Interviewer: The target is a TnsA-like heteromeric transposase endonuclease subunit from an unclassified Streptomyces, possibly just one domain of it: MSRVIGEVSMSLRRTDGKIDEDLVWSTTGVDVFEPSIPWRTFRWRRGQKHYSGLYWSSTMRDHVVYESRLELTRLLDADFDQDVTAVFAQPFLLSTTVDGRRRRHVPDFLVMREKDVLLVVDVKPRHRLTRPKVNFALGWAREVVLSRGWDFQVWSEPPEAELANLRFLAGYRRDWLFDKDLLGGRSAGSG

The starting nanobody, numbered sequentially, is: DVQLVESGGGLVQPGGSLRLSCAASGDNFEDYDYGWYRQAPGKQRELVATITRKGKITYADSVKGRFTISRDNAKNTVYLQMNSLRPEDTAVYYCNADRWGPDIPPQEYWGQGTLVTVSS

This is the structural model for those sequences.
Amino acid sequence: MSRVIGEVSMSLRRTDGKIDEDLVWSTTGVDVFEPSIPWRTFRWRRGQKHYSGLYWSSTMRDHVVYESRLELTRLLDADFDQDVTAVFAQPFLLSTTVDGRRRRHVPDFLVMREKDVLLVVDVKPRHRLTRPKVNFALGWAREVVLSRGWDFQVWSEPPEAELANLRFLAGYRRDWLFDKDLLGGRSAGSG
Amino acid sequence: DVQLVESGGGLVQPGGSLRLSCAASGDNFEDYDYGWYRQAPGKQRELVATITRKGKITYADSVKGRFTISRDNAKNTVYLQMNSLRPEDTAVYYCNADRWGPDIPPQEYWGQGTLVTVSS
Repeated sequence: MSRVIGEVSMSLRRTDGKIDEDLVWSTTGVDVFEPSIPWRTFRWRRGQKHYSGLYWSSTMRDHVVYESRLELTRLLDADFDQDVTAVFAQPFLLSTTVDGRRRRHVPDFLVMREKDVLLVVDVKPRHRLTRPKVNFALGWAREVVLSRGWDFQVWSEPPEAELANLRFLAGYRRDWLFDKDLLGGRSAGSG
Repeated sequence: DVQLVESGGGLVQPGGSLRLSCAASGDNFEDYDYGWYRQAPGKQRELVATITRKGKITYADSVKGRFTISRDNAKNTVYLQMNSLRPEDTAVYYCNADRWGPDIPPQEYWGQGTLVTVSS
């Protein structure tokens, strides 16, 4: 049974902090993302299970926010990918109805690529992909993104060899960034 | 937080009209999106109409052209004008409020409902 997805809108934060609300998802131009800032820019202290941080991206020549070590691995992967021309954290809020109920979603990253469609990325630890609520959210988000003609990716823990390559390429940063127990695997009970 | 109280329900003949009101008390009426939902006995609650804080309106297909949602920020009230009522519109109607934004966890608020019965 396919989901019934209503009219989709997009909201984003501008550099002055104001919100552009209820933009038409299917037709809003991609140029709105360059003068925007991440949807969630605050660090949570109470009950926080994940670290937020700033990563200096050579691709962006600027800092990009991440909210977990697993998200940081995705930023590193993008920064070493020659086809990637821009990466935006928490680029917008998607709003719609799914089967008659309001749903909202903030993707983790928007990736712009040379001579290719835009890529929306959600980052999830592999063990959470079996949870029904996660599958539901990723499912409708995927349909919404694909309907715009863009690509959709779920990023999970990279293979051990790729982690080693990322650690080598990041060499002078922090070894703790590549601790498998902290990349959303088993370290926080996957929290 | 916001508290919602619906009124205006009642018994009406097919083809008739009713206007439901949802009085909102609490802070920041204009910062919320509002909606009307309905639930017939033994059925799931279904969306009827929504109005965002910027005034964007959406209707369920079953009520388009017959129902009109509006909001009055001066009176902190949301309305549902229901025209050309049919027996299948019989349900308890609920007002819903939803606040969202950067770093604001989604929160929904519901009223207690008002009964609409469409019967000859």

Designer: All structures and binding changes here are computed, not measured, and reflect how a structure prediction model rates each variant's interface.

Interviewer: The first step is P102→D, in the binder's CDR3. What does the proline touch?

Designer: It rests against target R13, I19 and W39. With aspartate, predicted binding is far weaker, and the model cannot place the binder reliably. A charge probably suits the greasy I19 and W39 poorly, and the loop loses proline's rigidity.

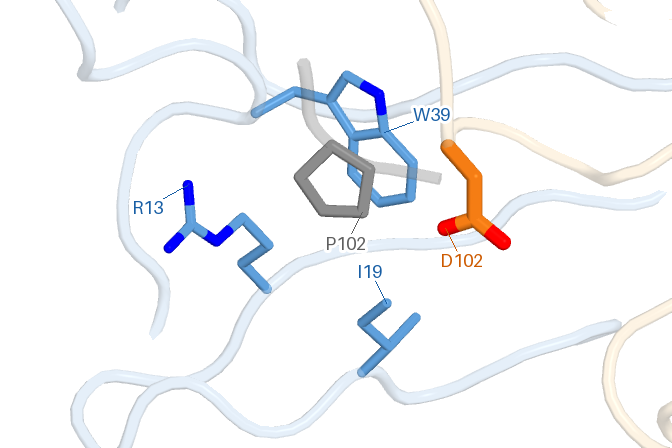
P102→D overlaid on the template's pose near target R13, I19 and W39, with the old side chain gray, the new one orange and target residues blue. Each close-up shows one of several predicted models, with close polar atoms joined by dashes; the text counts only contacts that most of the models share.

Interviewer: What about R53→S/W100→M?

Designer: In CDR2, R53 forms a salt bridge with target E21, while CDR3's W100 lies against target S11, E21, W39, L93 and R104. Predicted affinity falls sharply, leaving no dependable pose. Losing either the charge pair or the broad ring could be responsible.

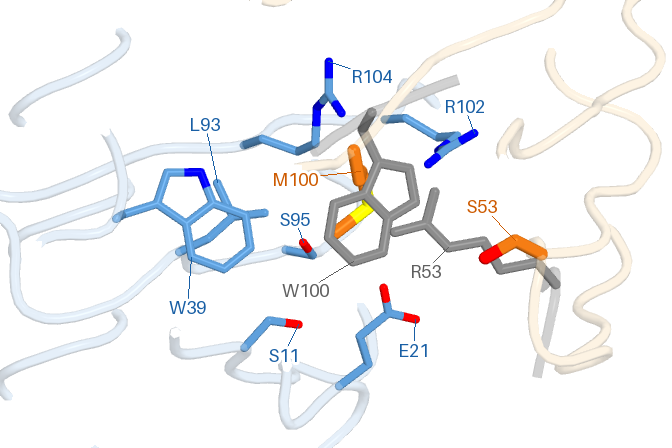
R53→S/W100→M, with target residues including S11, E21, W39, L93 and R104.

Interviewer: And Y34→V/N96→L?

Designer: Y34 in CDR1 and N96 in CDR3 both hydrogen-bond to target R102, the former through a backbone bond. The pair is predicted to be neutral. Neither replacement keeps a steady contact, and binder K56 stops leaning on target D22, so those interactions look dispensable. The template stays.

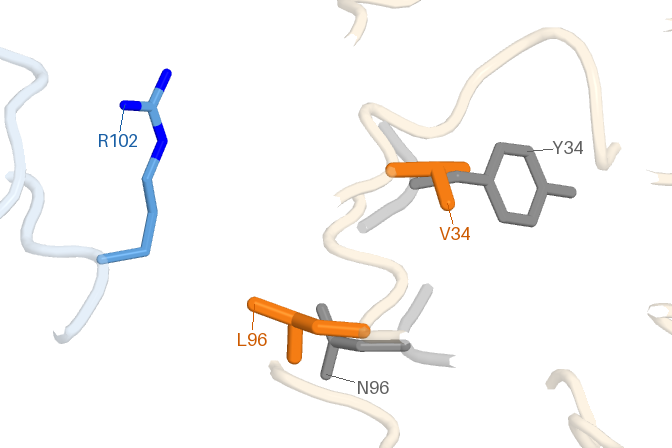
Y34→V/N96→L beside target R102.

Interviewer: How does G101→Y fare?

Designer: This CDR3 glycine only grazes target W39. Tyrosine is expected to hurt badly, and no convincing complex emerges. The loop may need glycine's backbone freedom, or lack room for a ring.

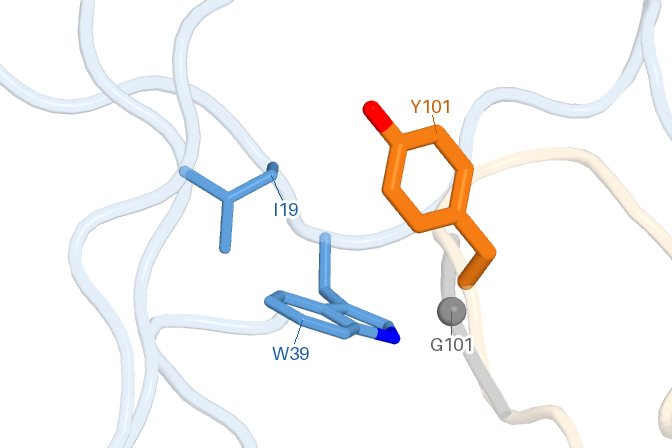
G101→Y near target I19 and W39.

Interviewer: Next comes D98→W/P102→I.

Designer: D98, in CDR3, lies against target R102 and forms salt bridges with it and R104. P102 covers target R13, I19 and W39. Computed binding goes far down, with the binder's position uncertain. Tryptophan removes the countercharge to the arginines, and isoleucine lacks proline's backbone constraint. Either might suffice.

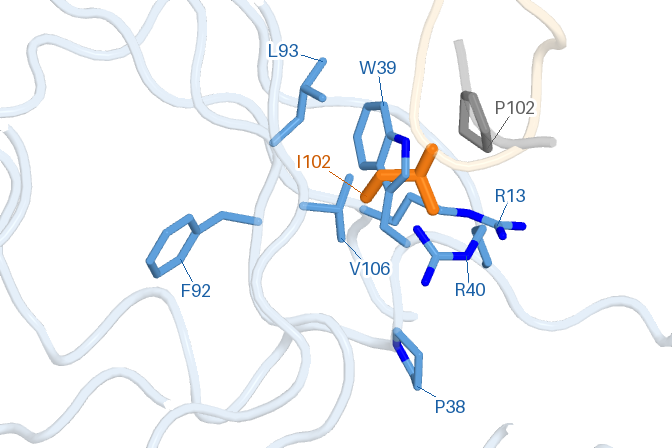
P102→I overlaid on the template's pose, near target R13, W39 and L93.

Interviewer: What happens with G101→N/D103→G?

Designer: G101 brushes target W39, and its CDR3 neighbour D103 lightly meets target R13, R40 and T41. The combination is predicted to be strongly deleterious, yielding no trustworthy pose. Such faint contacts explain little, though moving a glycine could reshape the loop.

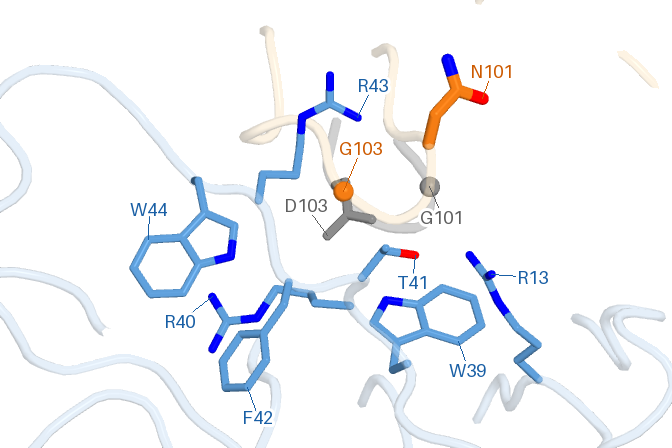
G101→N/D103→G near target R13, W39, R40 and T41.

Interviewer: And D98→V/D103→N?

Designer: D98 pairs with target R102 and R104, while D103 skims target R13, R40 and T41. Predicted binding is much weaker, and the docking becomes unreliable. Both mutations remove a negative charge near arginines, a plausible cause, but I cannot divide the blame.

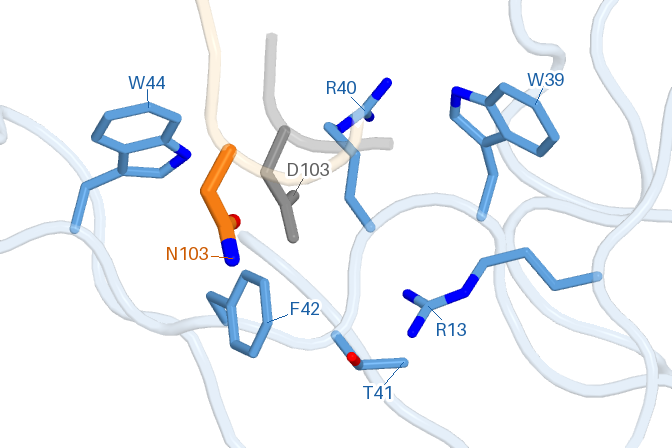
D103→N overlaid on the template's pose, near target R13, R40 and T41.

Interviewer: What does Y34→V/D103→F do?

Designer: It replaces the tyrosine bonded to target R102 and the aspartate at the edge of target R13, R40 and T41. Predicted affinity falls steeply, with no settled pose. Y34→V was tolerated alongside N96→L, so suspicion rests on putting phenylalanine in polar surroundings, though that mutation is not tested alone.

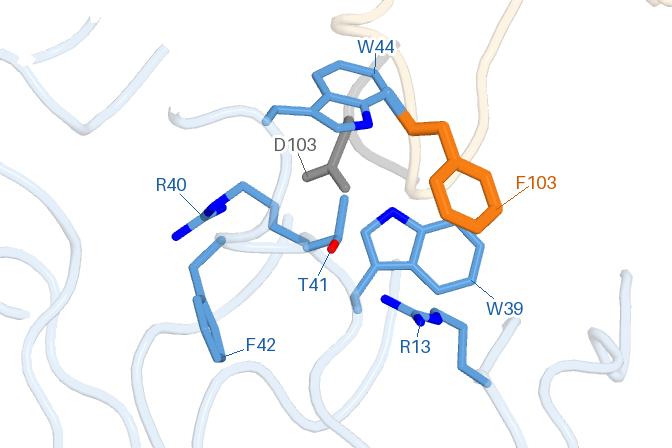
D103→F near target R13, R40 and T41.

Interviewer: Now K56→L/D98→E.

Designer: K56, in CDR2, has a salt bridge to target E7 and touches D22. D98 pairs with target R102 and R104. This step is predicted to be beneficial and becomes the template. L56 gives up the E7 bridge but still touches D22, which binder T52 now also nestles against. E98 keeps the aspartate's contacts. Longer reach toward the arginines or a snugger fit around D22 may be responsible, but neither mutation is isolated.

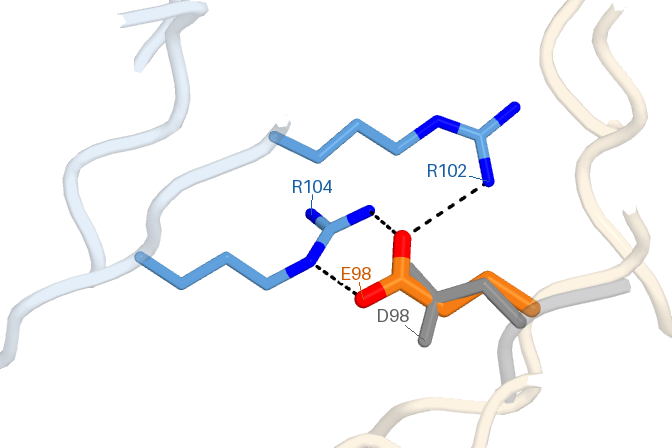
D98→E with target R102 and R104.

Interviewer: On that template, what about P102→F?

Designer: The proline still sits against target R13, I19 and W39. Phenylalanine is expected to hurt greatly, and the model finds no credible arrangement. Considering aspartate and isoleucine too, I infer that this position needs proline's compact shape or stiff backbone more than greasiness alone.

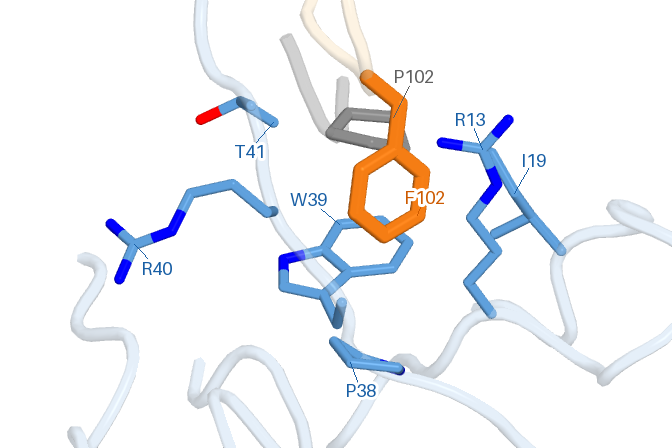
P102→F near target R13, I19 and W39.

Interviewer: And E98→K?

Designer: The glutamate forms salt bridges with target R102 and R104. With lysine, computed binding goes down drastically and the pose is undetermined. A positive charge facing arginines probably turns attraction into repulsion.

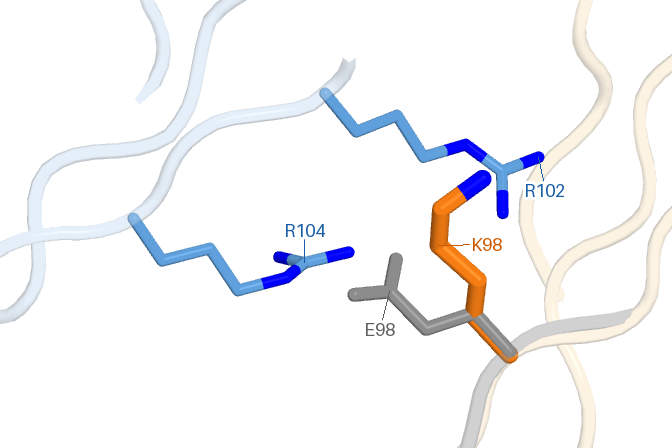
E98→K overlaid on the template's pose, beside target R102 and R104.

Interviewer: What does T50→Y bring?

Designer: T50, in CDR2, hardly reaches target R102. Predicted binding is stronger with tyrosine, which joins the template. Its ring lies against R102 and it hydrogen-bonds to target R104. Meanwhile, binder Y34 and N96 lose their hydrogen bonds to R102, and E98 no longer presses against it. The trade is probably worthwhile because tyrosine offers arginines both a flat face and a polar tip.

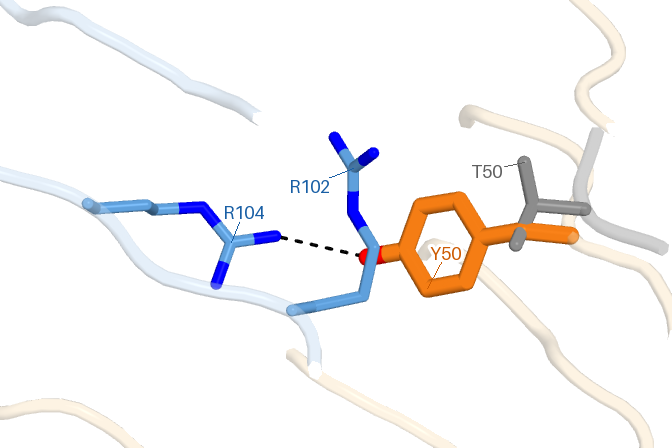
T50→Y with target R102 and R104.

Interviewer: Then L56→K/G101→F?

Designer: L56 touches target D22, and G101 just brushes target W39. Together the mutations are predicted to be highly deleterious. K56 regains the E7 bridge while touching D22, and binder D33 gains a bridge to target R102. However, F101 finds no steady partner, binder W100 loses target S11 and E21, and Y50 loses its bond to target R104. I suspect phenylalanine distorts the loop, as tyrosine may have, although the lysine could contribute.

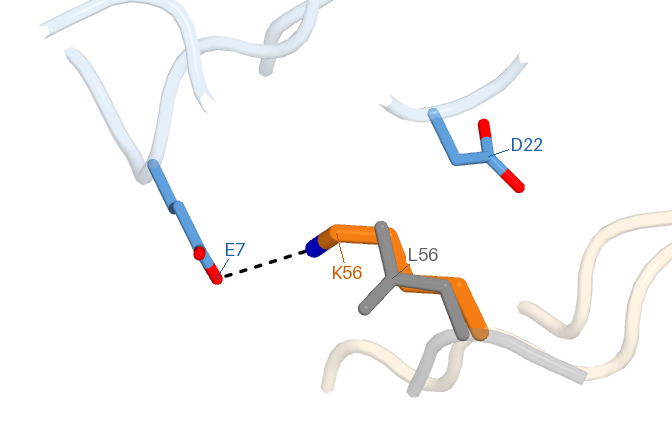
L56→K near target E7 and D22.

Interviewer: How about T52→N?

Designer: This CDR2 threonine both hydrogen-bonds to target D22 and fits against it. Predicted affinity falls. Asparagine keeps a hydrogen bond but loses the close fit, suggesting that threonine's branched shape matters too.

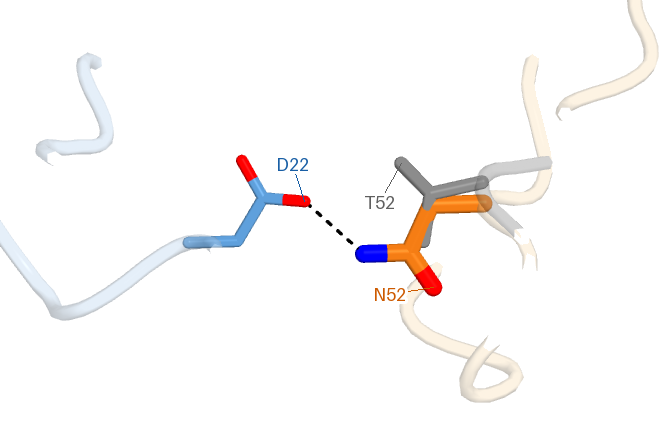
T52→N beside target D22.

Interviewer: And T52→D?

Designer: That replaces the same threonine, bonded to and resting on target D22. Computed binding goes down a long way, without a reliable pose. Aspartate cannot ordinarily donate that hydrogen bond, and it is probably repelled by target D22 and nearby E21.

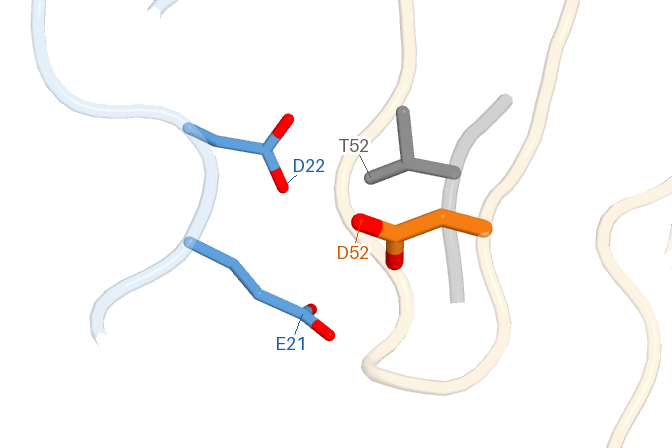
T52→D near target E21 and D22.

Interviewer: Which design comes out best overall?

Designer: The template carrying T50→Y/K56→L/D98→E. Its predicted binding is far stronger than at the start, and its interface is modelled confidently: DVQLVESGGGLVQPGGSLRLSCAASGDNFEDYDYGWYRQAPGKQRELVAYITRKGLITYADSVKGRFTISRDNAKNTVYLQMNSLRPEDTAVYYCNAERWGPDIPPQEYWGQGTLVTVSS

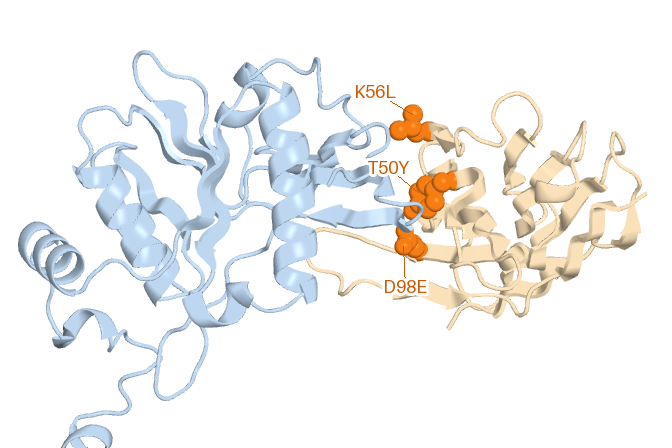
The final complex, with the target pale blue, the binder pale orange and side chains that differ from the start as orange spheres.

Interviewer: So what does this target want from a binder?

Designer: The predictions favor acidic and aromatic partners for target R102 and R104. Binder D33 and E98 form salt bridges with R104, while Y50 engages both arginines. The hydrogen bonds from binder positions 34 and 96 appear expendable.

Around target E21 and D22, they favor threonine at binder position 52, with R53 pairing with E21, K54 lying against it and L56 touching D22. Framework L47 adds contact with target T97 and G100.

In CDR3, they favor keeping W100 and P102 against the patch around target W39, with glycine between them, and D103, which hydrogen-bonds to target T41 in the final model. The evidence for R53, W100 and D103 comes only from paired mutations, and D33, L47 and K54 are never varied. Avoid a positive charge at 98, a negative one at 52, bulk at 101 and replacing the proline at 102.